The surface that the binder covers is a mostly acidic patch of loops and helical stretches, with a few greasy side chains set among the charges. It belongs to a DUF3828 domain-containing protein from Pseudomonas, and the binder is a minibinder of 63 residues. Everything said here about structure or binding is a model's prediction, and no experiment has yet checked any of it.

Target sequence: MADASASAQQTTQSFYSWYLKRLSDDKVPLNDNPQQMQQYVTQSLIKSIDKQAKSEDGLDEDYFIKSQDYDDSWLTHIQVTETATKGASAQENVVLGTTQDNSQVLNVTLSKDKDGWKITGVEIVPTEQ
Starting binder sequence: MSEKKRERWEELAERLLEAMEGHPELREEFLRYVIEKMAEIDDDLELFREYREFRRKLRKARA

Co-folded model of the target and the binder:
């Protein structure tokens, strides 16, 4: 559950642990758990993803993990490192899995509002160059 | 379903069907699913859920 006093790092850690668990239970959190999504992610990002997922161009992959499926190791190996923090904005490096597993590296941006830190964007970090 | 979405699904489906060689009951289940459901799924997040479900079924069949 999202906590208004949680740090940006704690918010991201909790989000990915929860999100991946939902995927492993064959859920689509944006559709099946919209209230919980809103505790972690800004409404503007949620609306943008939902619109794109239903558009003619669609999505090539899940927005938050930047792939079409997760690896089982990601459920228990989530590493969040703050790379920048200024005022109510944060940028983070998120590693899902390990180097011996099929790992994923993400750049996550967050902003803080009256209810706490919320994710505003996710981009993949290429593993080579 | 748009042409881009159909092409994306067809590519994923082809990969799954190839991986299901040797598992005829699961392959037939997947083919029936594709025929019955493709026109009904208009949300790519729901499509990825179905893709993950079949990948999990395949892993169980191989174990």
């Amino acid at each position: 559950m999202a906590d208004a006093s949680a740090s940006a790092q704690q918010t991201t850690q909790s989000f990915y642990s929860w999100y991946l668990k939902r995927l492993s239970d064959d859920k689509v959190p944006l559709n099946d758990n919209p209230q919980q999504m809103q505790q972690y992610v800004t409404q503007s990002l949620i609306k943008s993803i939902d619109k794109q997922a239903k558009s003619e161009d669609g999505l090539d992959e899940d927005y938050f993990i930047k792939s079409q499926d997760y690896d089982d190791s990601w459920l228990t190996h989530i590493q969040v490192t703050e790379t920048a923090t200024k005022g109510a904005s944060a940028q983070e490096n998120v590693v899902l899995g390990t180097t011996q597993d099929n790992s994923q590296v993400l750049n996550v941006t967050l902003s803080k509002d009256k209810d706490g830190w919320k994710i505003t964007g996710v981009e993949i970090v290429p593993t080579e160059q | 379903m748009s042409e881009k979405k159909r092409e994306r699904w067809e590519e994923l489906a082809e990969r799954l069907l190839e991986a299901m060689e040797g598992h005829p009951e699961l392959r037939e289940e997947f083919l029936r699913y594709v025929i019955e459901k493709m026109a009904e799924i208009d949300d790519d997040l729901e499509l990825f859920r179905e893709y993950r479900e079949f990948r999990r079924k395949l892993r169980k069949a191989r174990a």

On the target, the negative charges at this site include Asp26, Asp32, Asp50, Glu56, Asp57, Asp60, Glu61, Asp62 and Asp69. Lys27 and Lys54 are positive, while Leu23, Val28, Leu30, Ala53 and Leu59 offer nonpolar surface. The starting binder meets this patch with its helices 1 and 3. From helix 1, binder Lys4 and Arg8 form salt bridges with target Asp57 and Asp60. From helix 3, binder Arg55 and Arg56 pair with target Asp69 and Asp26, and binder Phe48 lies over the stretch from Leu59 to Asp62. Helix 2 of the binder makes no direct contact. The starting design is the first incumbent, and each trial changes one residue of whichever design is the incumbent at that point.

The first trial is R59Y, near the end of the binder's helix 3. Against the target, the R59Y variant is predicted to perform on par with the incumbent, which stays in place. Arg59 only grazes target Asp69, and Tyr59 has no lasting contact with the target. Nearby, binder Arg56 picks up a hydrogen bond to target Tyr70. The likely reading is that so slight a contact leaves little to lose.

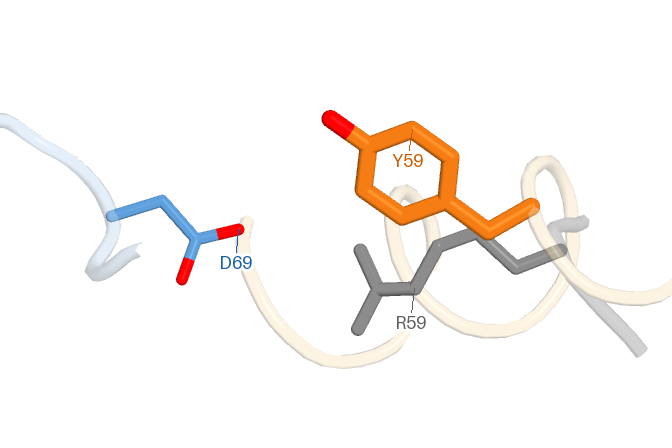
Close-up of R59Y, with the old arginine in gray, the new tyrosine in orange and target Asp69 in blue. The close-ups each come from a single predicted structure, whose polar contacts are dashed; a bond that most other predictions lack is treated as absent in the text.

The next trial is D43P, in the binder loop just before helix 3. If D43P is tested, it should come out far behind the incumbent, so the substitution is dropped. Asp43 hydrogen-bonds to target Asn31 and lies against target Lys54, although its charge also sits near that of target Asp50. With Pro43 the model no longer settles on a trustworthy complex, so there are no new contacts to read. Proline's side chain cannot form hydrogen bonds, which probably costs the link to Asn31.

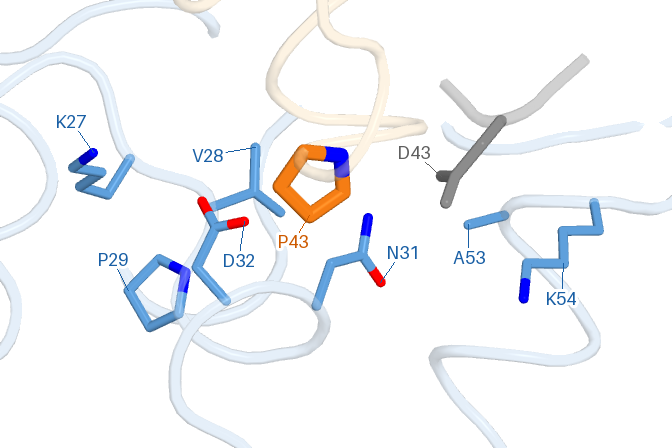
Close-up of D43P, laid onto the earlier design's pose, with target Asn31, Lys54 and their neighbors.

The third trial is R56D, on helix 3 of the binder. Given R56D, the variant is expected to fall far short of the incumbent in binding the target, and Arg56 is kept. Arg56 forms a salt bridge with target Asp26. The substitution reverses the charge, and the prediction gives no dependable placement for Asp56. A negative side chain facing a negative partner would be expected to repel it, which fits the large loss.

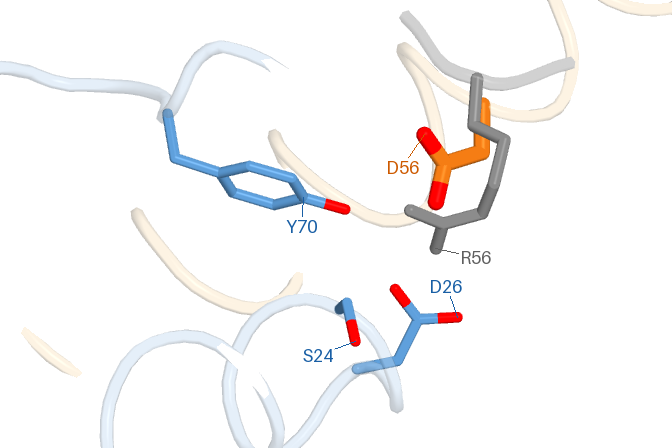
Close-up of R56D, laid onto the earlier design's pose, with target Ser24, Asp26 and Tyr70.

Now R52Q, one helical turn before Arg56. As for R52Q, the binder is predicted to end up binding much worse, and the incumbent stands. Arg52 packs against target Leu23, Asp69 and Tyr70, and its side chain hydrogen-bonds to the backbone of target Lys27. No reliable pose emerges for Gln52. Glutamine is shorter and uncharged, so it probably cannot cover the same ground beside the acidic Asp69.

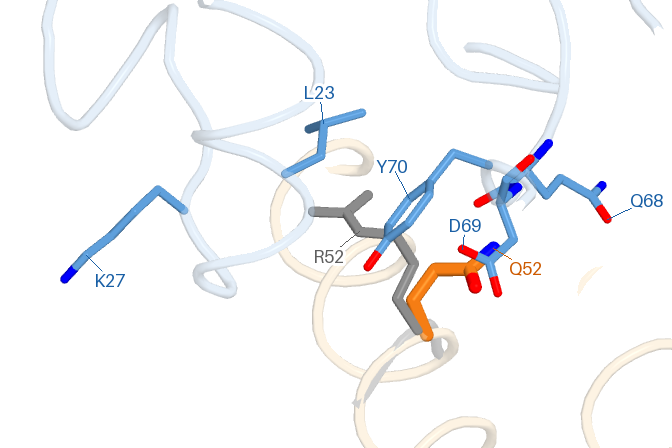
Close-up of R52Q, laid onto the earlier design's pose, with target Leu23, Lys27, Gln68, Asp69 and Tyr70.

The fifth trial is F48K, also on helix 3. The predicted change in binding for F48K is a large decrease, and the incumbent keeps its phenylalanine. Phe48 packs against target Leu59, Asp60, Glu61, Asp62 and Gln68. A lysine might look attractive beside so many acids, yet the complex is not predicted with confidence. The inference is that the broad nonpolar ring matters more here than an added positive charge.

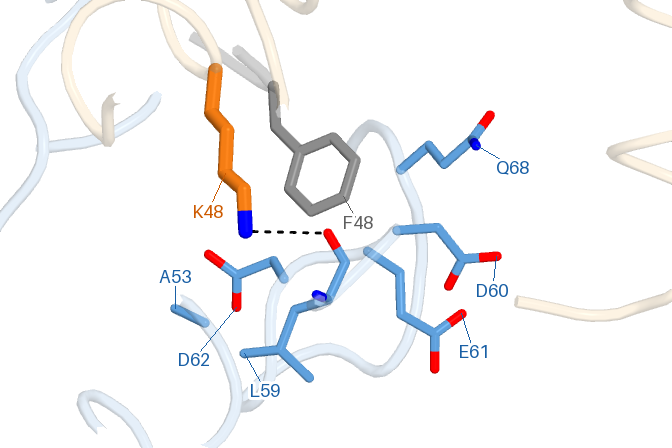
Close-up of F48K, with target Leu59, Asp60, Glu61, Asp62 and Gln68 among the residues drawn.

The sixth trial returns to position 52 with R52K. The predicted outcome of R52K is a large loss of binding to the target, so Arg52 remains. Lysine keeps the positive charge that glutamine gave up, but the model again finds no convincing arrangement. Charge alone therefore seems insufficient; arginine's larger, flat charged group may be what suits the packing against Leu23, Asp69 and Tyr70 of the target.

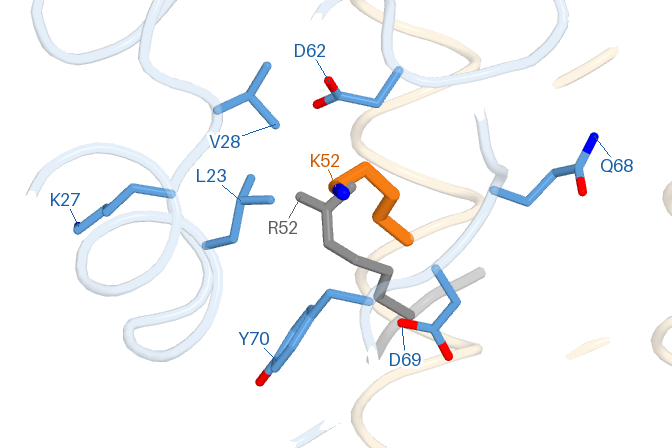
Close-up of R52K, with target Leu23, Lys27, Asp69 and Tyr70 among the residues drawn.

The same position is tried with an aromatic ring, R52Y. Against the target, the R52Y variant is predicted to perform far worse than the incumbent, which carries on unchanged. Tyrosine offers bulk and a ring that could lie near target Tyr70, but it lacks the positive charge, and its pose cannot be trusted. Taken with glutamine and lysine, this suggests that position 52 needs arginine's size and charge together.

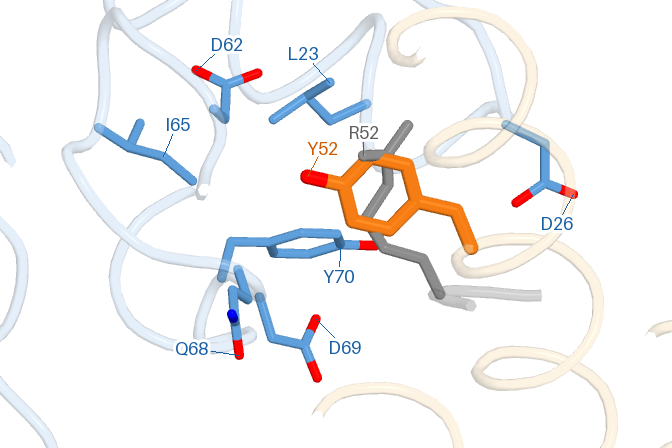
Close-up of R52Y, with target Leu23, Asp26, Asp69 and Tyr70 among the residues drawn.

The eighth trial is K5Y, on helix 1 of the binder. If K5Y is tested, it should come out behind the incumbent, by a plain rather than a large margin, and it is set aside. The Lys5 side chain hydrogen-bonds to the backbone of target Ala53 and Ser55. How Tyr5 would sit is left uncertain. Tyrosine replaces a slim, positively charged chain with a bulky neutral ring, which probably suits these backbone contacts less well.

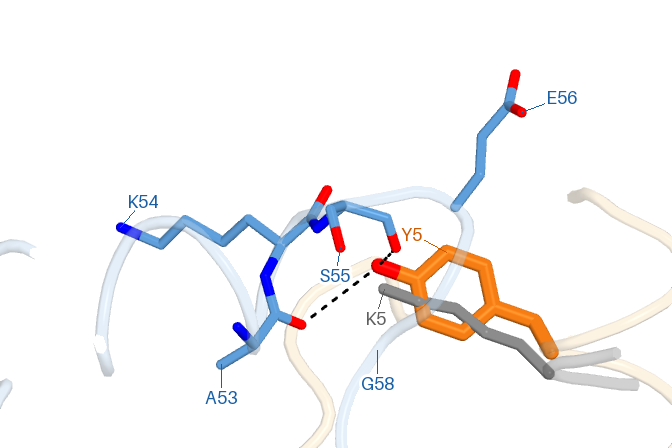
Close-up of K5Y, with target Ala53, Lys54, Ser55, Glu56 and Gly58.

The next trial is R49A, on helix 3. Given R49A, the variant is expected to surpass the incumbent in binding the target, and it becomes the new incumbent. Arg49 packs against target Asp26, Lys27 and Val28, whereas Ala49 makes only a faint contact with Val28. Elsewhere, binder Lys5 gains packing on target Gly58, and binder Arg52 loses its hydrogen bond to the Lys27 backbone. One possible reason for the gain is that a positive side chain no longer crowds the positive Lys27.

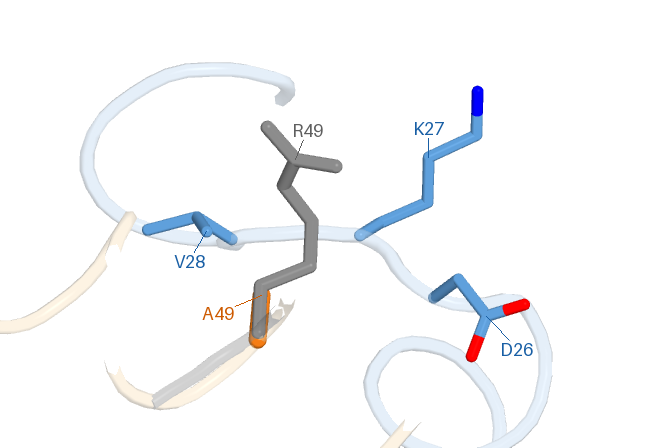
Close-up of R49A, with target Asp26, Lys27 and Val28.

Building on Ala49, the tenth trial is E53K, on helix 3. As for E53K, the binder is predicted to end up binding worse, so Glu53 stays. Glu53 places its negative charge close to target Asp26, and Lys53 packs against that same aspartate. Binder Arg52 also gains a hydrogen bond to the backbone of target Gln68, and binder Arg59 a salt bridge with target Asp72, while Lys5 loses its packing on Gly58. On charge alone this swap should help, so the contacts do not account for the result.

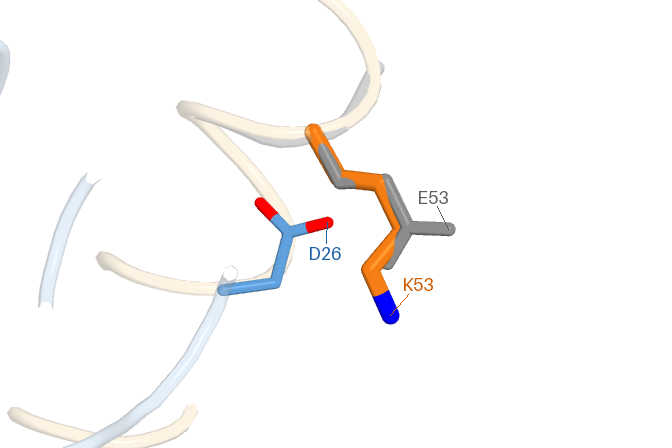
Close-up of E53K, made in the design carrying Ala49, with target Asp26.

The eleventh trial is K37E, on helix 2, away from the interface. The predicted change in binding for K37E is a decrease, and Lys37 is retained. Neither the lysine nor the glutamate has a steady contact with the target. What does change is binder Lys5, which loses its packing on target Glu56 and Gly58. Adding negative charge to a binder that faces an acidic surface may be unfavorable even at a distance, though this is a tentative reading.

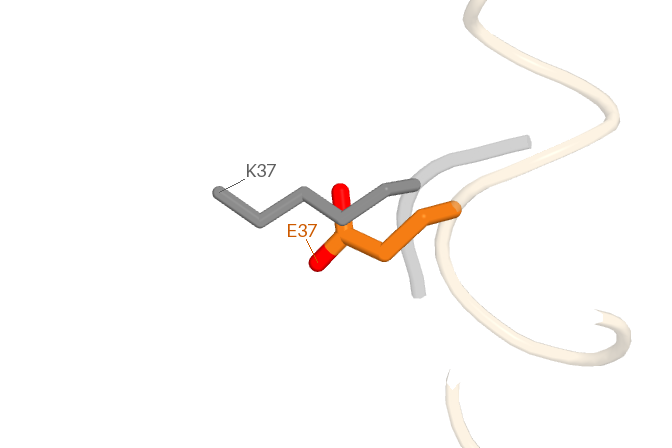
Close-up of K37E, where no target residue is close enough to be drawn.

The twelfth trial is E28A, also on helix 2. The predicted outcome of E28A is a large loss of binding to the target, and the incumbent is unchanged. Glu28 has no steady contact with the target, and the model offers no dependable complex for Ala28. Nothing at the interface explains so large an effect. A role within the binder itself is possible, but the contacts cannot show one.

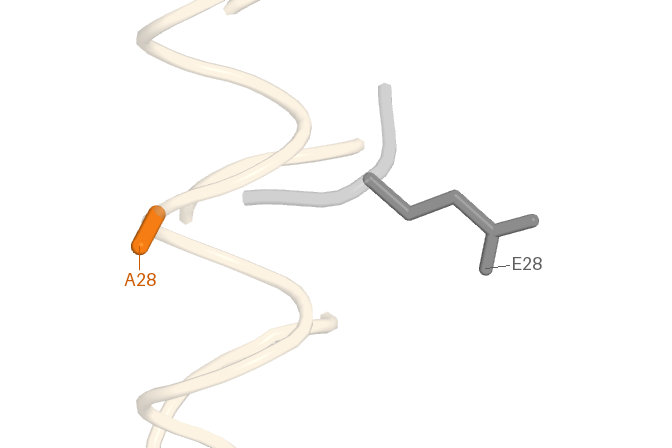
Close-up of E28A, laid onto the earlier design's pose, where no target residue is close enough to be drawn.

Next is Y33F, again on helix 2. Against the target, the Y33F variant is predicted to perform better than the incumbent, and it takes over that role. The substitution removes a single hydroxyl group, and neither side chain meets the target. The listed contacts even shrink: binder Lys4 loses its salt bridge with target Asp57, and binder Tyr51 its packing on target Gln68. The gain is therefore unexplained by the interface.

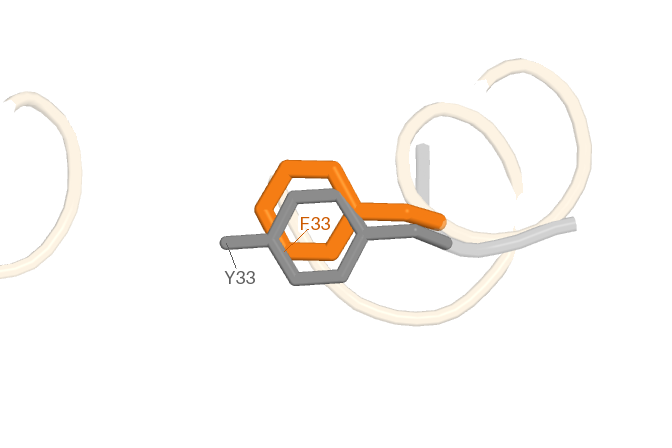
Close-up of Y33F, where no target residue is close enough to be drawn.

With Ala49 and Phe33 in place, the fourteenth trial is L45N, near the start of helix 3. If L45N is tested, it should come out ahead of the incumbent, and it is carried forward. Leu45 packs against target Val28, Leu30, Ala53 and Leu59. Asn45 touches those residues, and Ile49 of the target, only lightly. This exchanges nonpolar packing for a polar side chain, which would not normally be expected to help. The salt bridge between binder Lys4 and target Asp57 returns, and that may contribute, but the cause remains unclear.

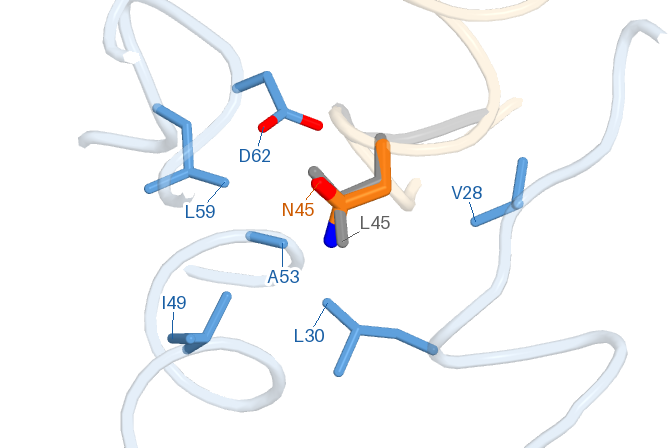
Close-up of L45N, with target Val28, Leu30, Ile49, Ala53, Leu59 and Asp62.

The fifteenth trial is D43A, back in the loop before helix 3. Given D43A, the variant is expected to fall far short of the incumbent, and Asp43 stays. Alanine removes the side chain that hydrogen-bonds to target Asn31 and lies against target Lys54, and the model cannot place the complex with confidence. Since alanine lacks proline's rigid ring, the shared weakness of the two replacements is probably the missing acidic group.

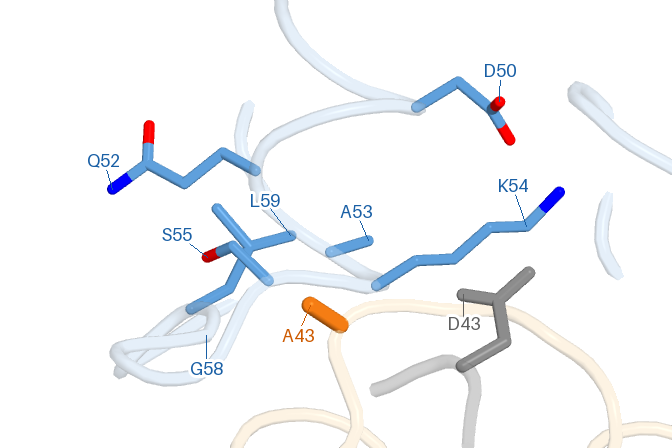
Close-up of D43A, laid onto the earlier design's pose, with target Asp50, Ala53 and Lys54 among the residues drawn.

The sixteenth trial repeats E53K, now in the presence of Phe33 and Asn45. As for E53K, the binder is predicted to end up binding about as well as before, so the incumbent is kept. Glu53 and Lys53 both pack against target Asp26, and binder Arg52 again gains a hydrogen bond to the backbone of target Gln68. Replacing the acid still brings no predicted benefit, and the contacts do not say why the earlier penalty has faded.

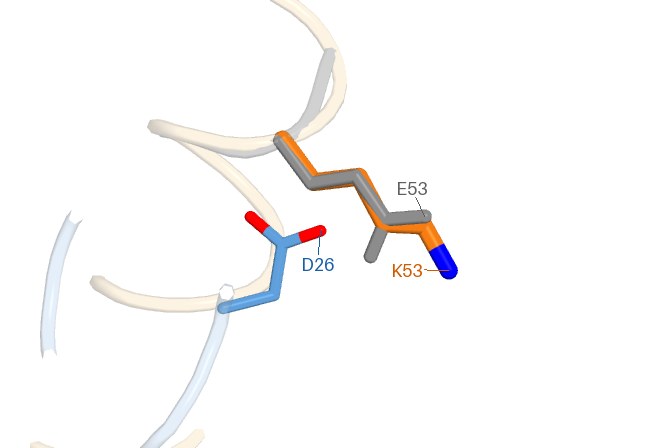
Close-up of E53K, made in the design carrying Ala49, Phe33 and Asn45, with target Asp26.

The seventeenth trial is E46S, on helix 3. The predicted change in binding for E46S is a large decrease, and Glu46 remains. Glu46 packs against target Val28 and hydrogen-bonds to target Asn31, despite lying near the like charge of target Asp32. No firm pose is found for Ser46. Serine can still hydrogen-bond, but it is much shorter and probably falls short of Asn31.

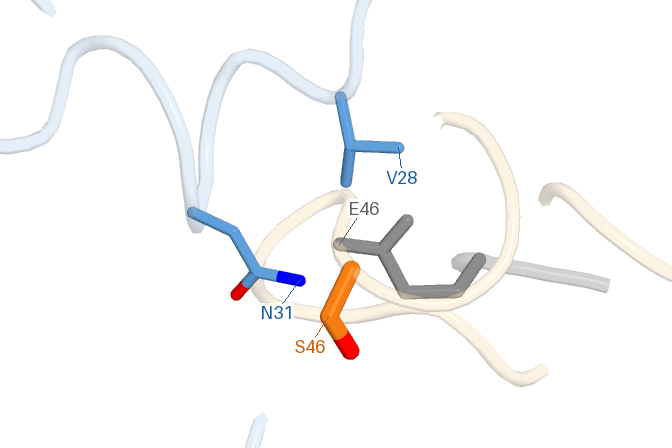
Close-up of E46S, laid onto the earlier design's pose, with target Val28 and Asn31.

The eighteenth trial is A49E, at the position changed earlier from arginine. The predicted outcome of A49E is a large loss of binding to the target, and Ala49 is retained. The alanine only brushes target Lys27 and Val28, while the placement of Glu49 is unreliable. A glutamate might have paired with Lys27, but it would also bring negative charge toward target Asp26, which is a plausible reason for the loss.

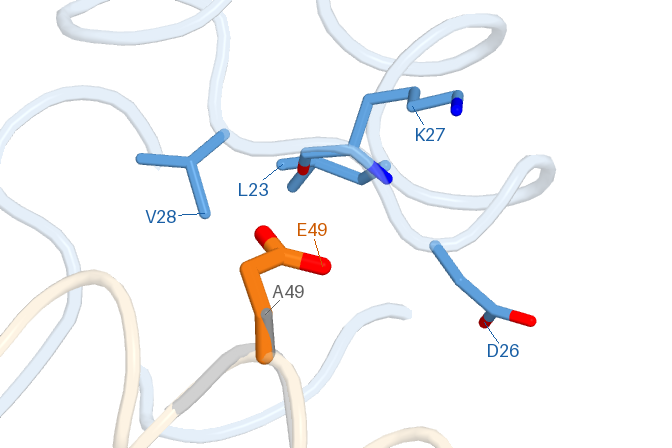
Close-up of A49E, laid onto the earlier design's pose, with target Leu23, Asp26, Lys27 and Val28.

The best design overall is thus the starting binder with R49A, Y33F and L45N. It is predicted to bind far better than the start, and its modelled interface is confident.

Final binder sequence: MSEKKRERWEELAERLLEAMEGHPELREEFLRFVIEKMAEIDDDNELFAEYREFRRKLRKARA

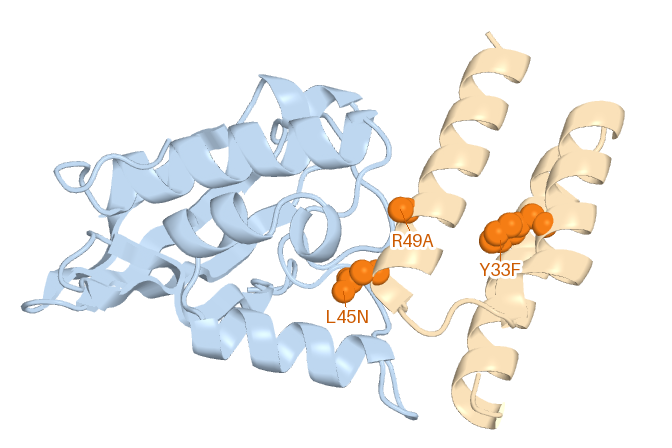
The whole final complex, with the target in pale blue, the binder in pale orange and the side chains that differ from the start shown as orange spheres.

What this target wants, as far as the predictions go, is a binder that answers its acids with well-placed positive charge. Arginine is favored at binder position 52, where glutamine, lysine and tyrosine all fare much worse, and at position 56, where its partner is target Asp26 and an aspartate is strongly disfavored. Lysine is preferred to tyrosine at position 5, beside the target's Ala53 and Ser55 backbone. In the final model, binder Lys4, Arg8 and Arg55 also form salt bridges with target Asp57, Asp60 and Asp69, but no trial tests them.

Not every useful side chain is positive. The predictions favor an acid at binder positions 43 and 46, where Asp43 and Glu46 reach target Asn31, and a broad nonpolar ring at position 48, over target Leu59 and its acidic neighbors. Position 49 appears to want something small and neutral, since alanine outdoes both arginine and glutamate. Asparagine is favored over leucine at position 45, for reasons the contacts leave open.

The changes to avoid are those that shorten or remove a side chain holding Asn31, put an acid opposite Asp26 at position 56, or replace Phe48 with a charge. Extra positive charge is no cure-all: lysine at position 53 never improves the prediction, and tyrosine at position 59 costs nothing noticeable. Finally, positions 28, 33 and 37 on helix 2 influence the predictions without touching the target, so residues away from the interface deserve the same caution as those within it.